# Substitutions in a nanobody against a helicase loader/inhibitor

The target is the replicative helicase loader/inhibitor from Acetobacterium.

Target sequence: MTKVETTKLLGIIGAMYQSYQVTDEKINIWHLLIKDISFPHAQQALVECLKTSKFPPVAAEIIERAGVIRLIESRMEGSLLDCTGNSIAIKEDERSIYKD

Starting nanobody, numbered sequentially rather than by an antibody scheme: QVQLQESGGGLVQPGGSLRLSCAASGSISSINPMGWYRQAPGKQREPVAISLLGGSARYAEPVKGRFTISRDNAQNKVYLQMNSLKPEDTAVYYCWLYGSRNREESWGQGTQVTVSS

All structures and binding effects here come from computation, not from measurement.

## 1. Tyr98Gln

Q: Is the Tyr98Gln variant predicted to bind more strongly than the starting nanobody?

A: No, much more weakly. Tyr98, in the binder's CDR3 loop, rests against target Leu71. With glutamine, no reliable binding arrangement emerges, perhaps because a smaller, polar side chain covers leucine poorly.

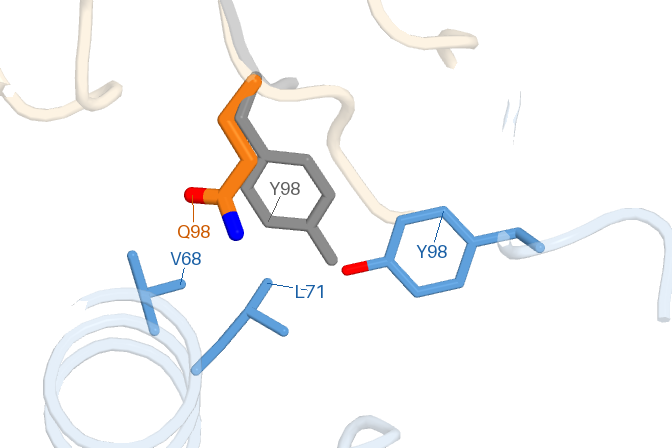
Tyr98Gln with target Val68, Leu71 and the target's own Tyr98; the old side chain is gray, the new one orange and target residues blue. Throughout, dashed lines are the polar contacts of just the one model drawn; the description keeps to bonds found in a majority of the models.

## 2. Leu52Asn and Gly54Asp

Q: How does binding shift, if at all, with Leu52Asn and Gly54Asp?

A: The prediction shifts downward. In CDR2, Leu52 lies against target Glu48 and Ile72, while Gly54 grazes Glu48 and Lys51. The variant cannot be placed with confidence. Lost hydrophobic contact or a new negative charge near Glu48 could be responsible.

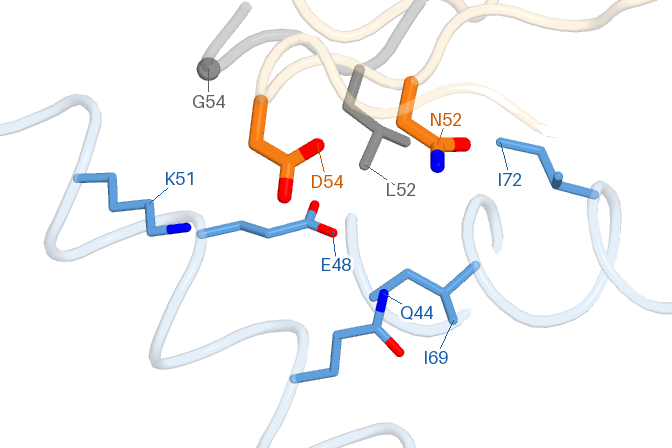
Leu52Asn and Gly54Asp with target Glu48, Lys51 and Ile72.

## 3. Arg103Gly

Q: Is Arg103Gly a gain or a loss for predicted binding?

A: Seemingly neither. This CDR3 position makes no lasting target contact with either residue. Binder Gly54 picks up a backbone hydrogen bond to target Lys51 without evident benefit, so the starting nanobody remains the parent sequence.

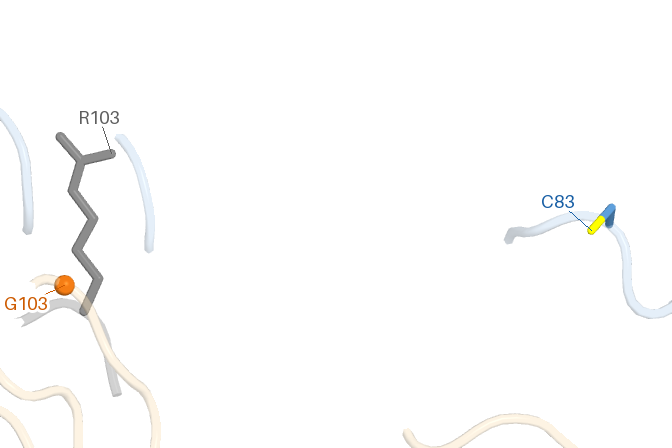
Arg103Gly with target Cys83.

## 4. Tyr59Phe and Glu105Val

Q: What do Tyr59Phe and Glu105Val do to binding?

A: They are predicted to weaken it greatly. CDR2's Tyr59 only brushes target Met76, but CDR3's Glu105 forms a salt bridge with target Arg75. No convincing complex remains. Valine's missing charge is the likelier cause, though the substitutions are not separated.

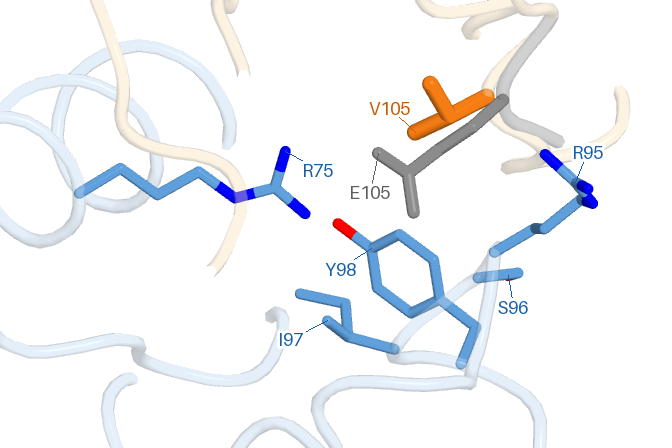
Glu105Val with target Arg75 and Arg95 through Tyr98.

## 5. Arg103Leu

Q: Is the Arg103Leu variant a stronger binder than the parent sequence?

A: No, it is predicted to be weaker. Arg103 has no steady partner on the target, yet leucine leaves the binder's placement uncertain. The contacts do not explain why glycine is tolerated and leucine is not.

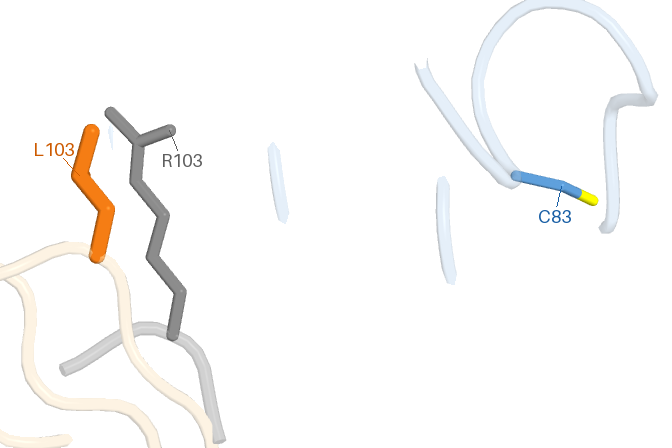
Arg103Leu with target Cys83.

## 6. Tyr98Asp

Q: Which way, if any, does binding move with Tyr98Asp?

A: Sharply downward, in the prediction. The ring that meets target Leu71 is gone, and the binder finds no settled position. As with glutamine, this suggests that the spot needs nonpolar surface, which a short, charged aspartate hardly offers.

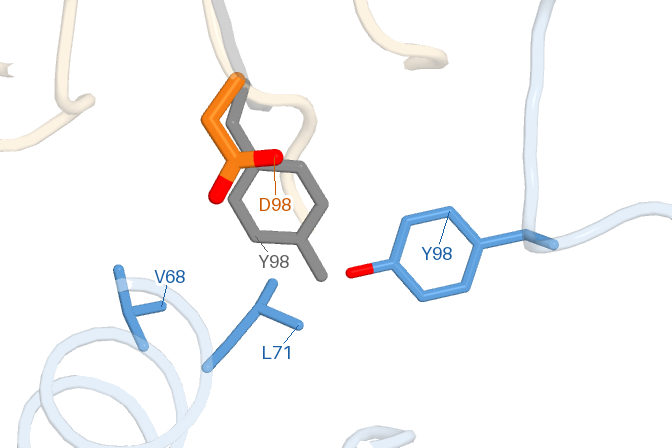
Binder Tyr98Asp with target Val68, Leu71 and Tyr98.

## 7. Arg58Lys and Glu105Leu

Q: Do Arg58Lys and Glu105Leu add up to a gain or a loss?

A: A large predicted loss. CDR2's Arg58 hydrogen-bonds to target Gln44, lies across Ile72 and Met76, and pairs with Glu73. The variant has no dependable fit. Lysine keeps the positive charge, whereas leucine cannot form Glu105's salt bridge to target Arg75, making it the stronger suspect.

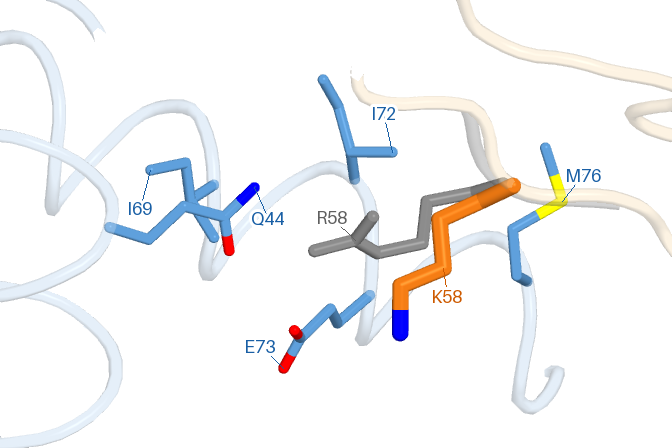
Arg58Lys with target Gln44, Ile72, Glu73 and Met76.

## 8. Ser56Thr

Q: What does Ser56Thr do to binding?

A: It strengthens predicted binding. Ser56 in CDR2 hardly reaches target Glu48, but threonine hydrogen-bonds to it. The binder repositions, and the backbones of its Leu53 and Gly54 bond to Glu48 too. Threonine's extra methyl group may steady the loop around the carboxylate, a good acceptor for several donors at once. Ser56Thr joins the parent sequence.

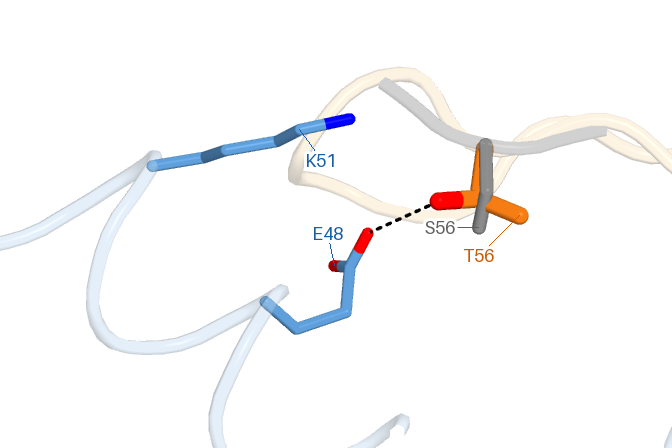
Ser56Thr with target Glu48 and Lys51.

## 9. Arg103Asn

Q: Does the Arg103Asn variant bind more strongly than the new parent sequence?

A: No, its computed binding is weaker. Neither residue at 103 holds a target contact, but Ile31 in the binder's CDR1 loses its packing against target Arg65. Any effect therefore seems indirect.

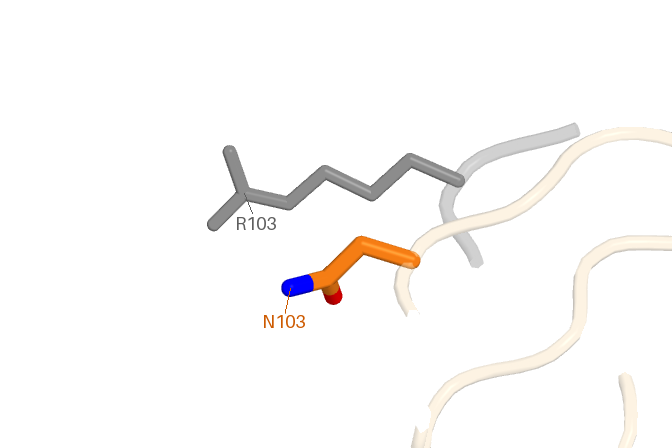
Arg103Asn, with no target residue near enough to draw.

## 10. Ile31Glu and Gly54Leu

Q: How does binding respond to Ile31Glu with Gly54Leu?

A: It is predicted to fall steeply. Ile31 sits against target Glu64 and Arg65, whereas glutamate only skims Arg65. Leu54 meets target Lys51 and Thr52 but gives up glycine's backbone bond to Glu48. As the binder moves, its Leu53 also loses a bond to Glu48, and its Leu52 leaves Glu48 and Ile69. The new packing apparently cannot repay these losses.

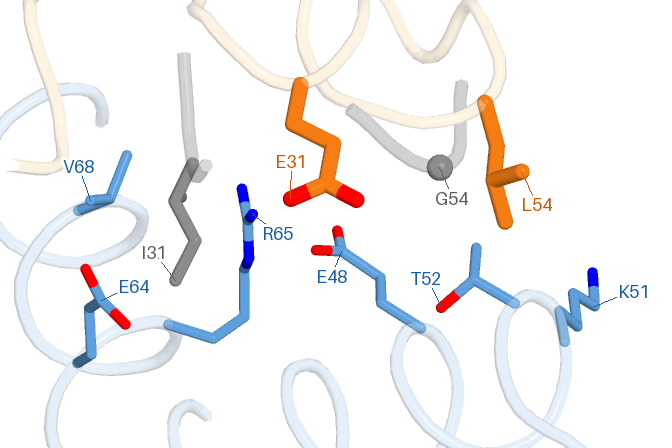
Ile31Glu and Gly54Leu with target Glu48, Lys51, Thr52, Glu64 and Arg65.

## 11. Ile31Trp and Gly54Thr

Q: Is Ile31Trp with Gly54Thr a gain or a loss?

A: Seemingly a loss for modelled binding. Tryptophan keeps contact with target Arg65 but not Glu64. Thr54 still hydrogen-bonds to target Glu48, yet binder Leu53's backbone no longer does. That bond disappears with Leu54 too, hinting that the loop prefers glycine's flexibility, although both variants also alter position 31.

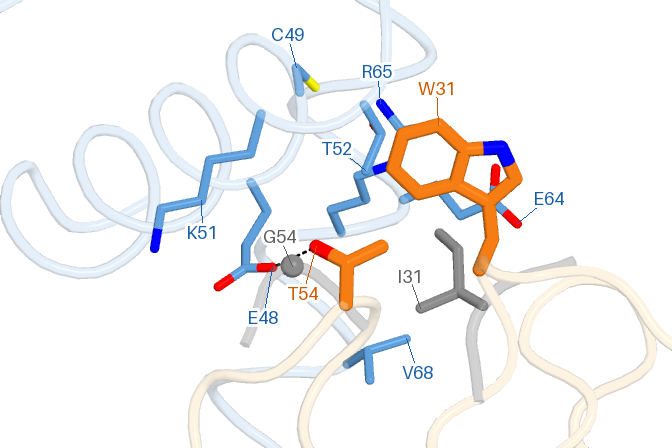
Ile31Trp and Gly54Thr with target Glu48, Lys51, Glu64 and Arg65.

## 12. Ile50Pro and Leu52Phe

Q: What effect do Ile50Pro and Leu52Phe have?

A: They weaken predicted binding. Proline retains Ile50's contacts with target Ile72 and Met76, but phenylalanine loses Leu52's hold on Glu48, Ile69 and Ile72. The binder resettles: its Tyr37, Ser51 and Leu53 gain packing, while its Ile31 and Pro33 lose some. The aromatic ring may fit poorly, or proline may distort CDR2.

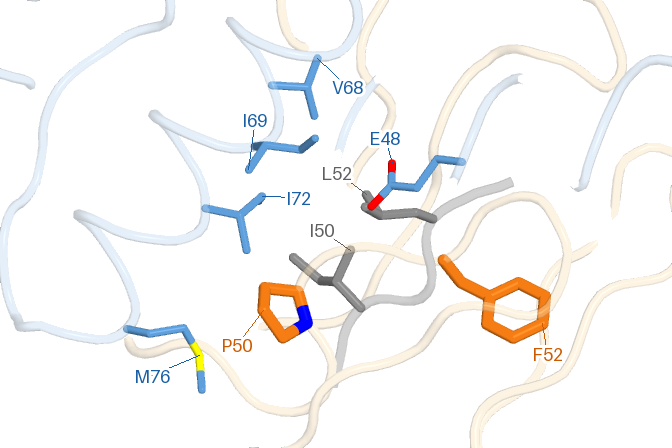
Ile50Pro and Leu52Phe with target Glu48, Ile69, Ile72 and Met76.

## 13. Glu105Tyr

Q: Is the Glu105Tyr variant a stronger binder than the parent sequence?

A: No, it is expected to be far weaker. Neutral tyrosine cannot replace the salt bridge to target Arg75, and no trustworthy complex emerges. This lone substitution echoes the valine and leucine variants, suggesting that the negative charge matters.

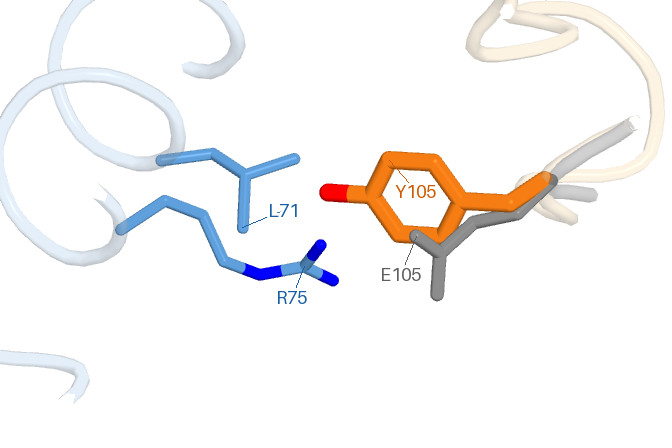
Glu105Tyr with target Leu71 and Arg75.

## 14. Tyr59Phe and Ser100Asn

Q: Does binding shift with Tyr59Phe and Ser100Asn?

A: It shifts downward in the model. Either ring at 59 merely grazes target Met76. In CDR3, Ser100's hydrogen bond to target Glu64 gives way to asparagine lying against Val68, and the binder moves. Setting a polar amide on a hydrophobic residue may be a poor trade, though Tyr59Phe could contribute.

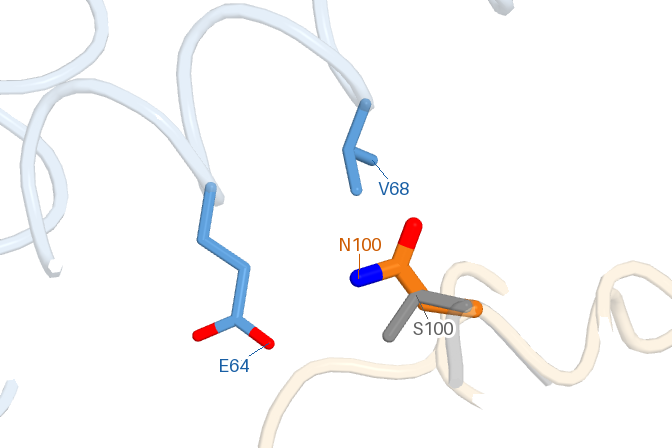
Ser100Asn with target Glu64 and Val68.

## 15. Pro33Ala and Arg58Lys

Q: Are Pro33Ala and Arg58Lys together a gain or a loss?

A: A predicted gain. In CDR1, alanine loosens Pro33's contact with target Val68 and Ile72. Lys58 keeps arginine's contacts with target Gln44, Ile72 and Met76, and adds packing and a salt bridge to Glu73, a bridge Arg58 makes at the start but lacks in the current parent sequence.

The binder shifts, bringing its framework Pro47 against target Arg75, while target Glu48 gains a backbone bond from Gly55 and packing from Thr56. Binder Ile31 leaves target Glu64 and Arg65. Neither substitution can be credited alone, and both are carried forward.

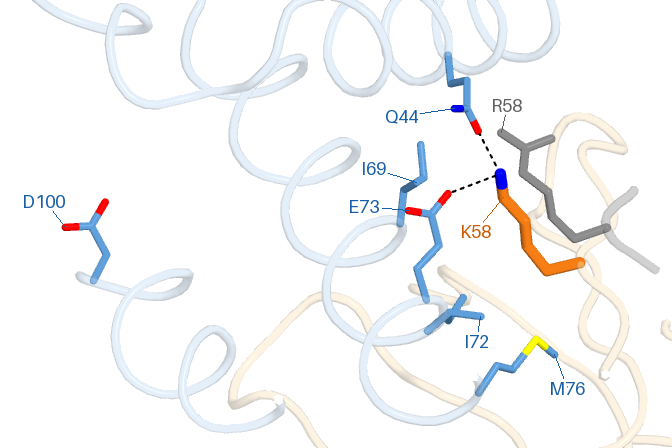
Arg58Lys with target Gln44, Ile69, Ile72, Glu73 and Met76.

## 16. Leu53Ser and Tyr98Met

Q: What do Leu53Ser and Tyr98Met do to binding?

A: They strengthen it, by prediction. Ser53 preserves the backbone bond to target Glu48 and exchanges leucine's contact with Thr52 for a hydrogen bond to Arg65. Met98 keeps tyrosine's contact with target Val68 but not Leu71; unlike glutamine or aspartate, it is hydrophobic, which may suit this patch. Binder Arg103 now forms a salt bridge with target Glu64 and rests on Val68. Both substitutions are kept, their separate contributions unknown.

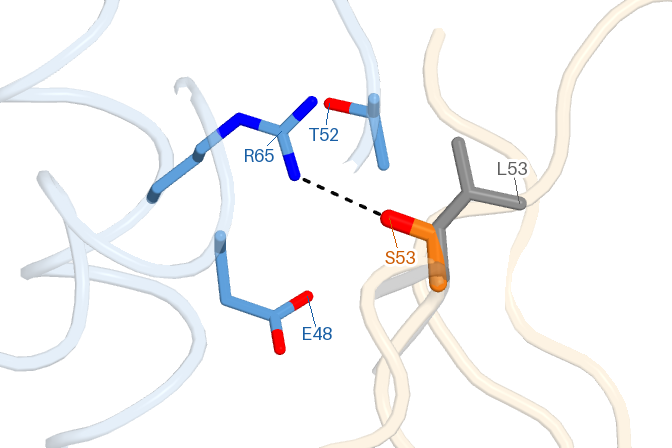
Leu53Ser with target Glu48, Thr52 and Arg65.

## The resulting design

The best design carries Pro33Ala, Leu53Ser, Ser56Thr, Arg58Lys and Tyr98Met, and is predicted to bind far better than the starting nanobody.

Final sequence: QVQLQESGGGLVQPGGSLRLSCAASGSISSINAMGWYRQAPGKQREPVAISLSGGTAKYAEPVKGRFTISRDNAQNKVYLQMNSLKPEDTAVYYCWLMGSRNREESWGQGTQVTVSS

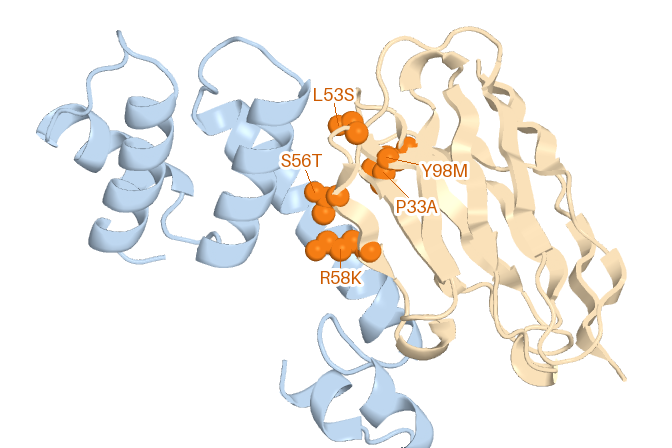
The final complex, with the target pale blue, the binder pale orange and the substituted side chains as orange spheres.

## What this target wants

The predictions favor a CDR2 that surrounds target Glu48 with hydrogen bonds, from the backbone of binder residues 53 to 56 and the hydroxyl of Thr56. The target's hydrophobic helical surface suits nonpolar partners: binder Leu52 on Ile69, Ile50 on Ile72 and Met76, Pro47 on Met76, and Met98 on Val68.

Around that patch, they favor complementary charges: binder Glu105 for target Arg75, Lys58 for Glu73 and, in the final design, Arg103 for Glu64. Binder Tyr37 and Ser53 add hydrogen bonds to target Arg75 and Arg65, respectively.

The predictions argue most clearly against removing the charge at 105 or putting glutamine or aspartate at 98. Leucine and asparagine at 103 also fare poorly. Replacing Leu52 or Gly54 looks risky too, although that evidence comes only from paired substitutions.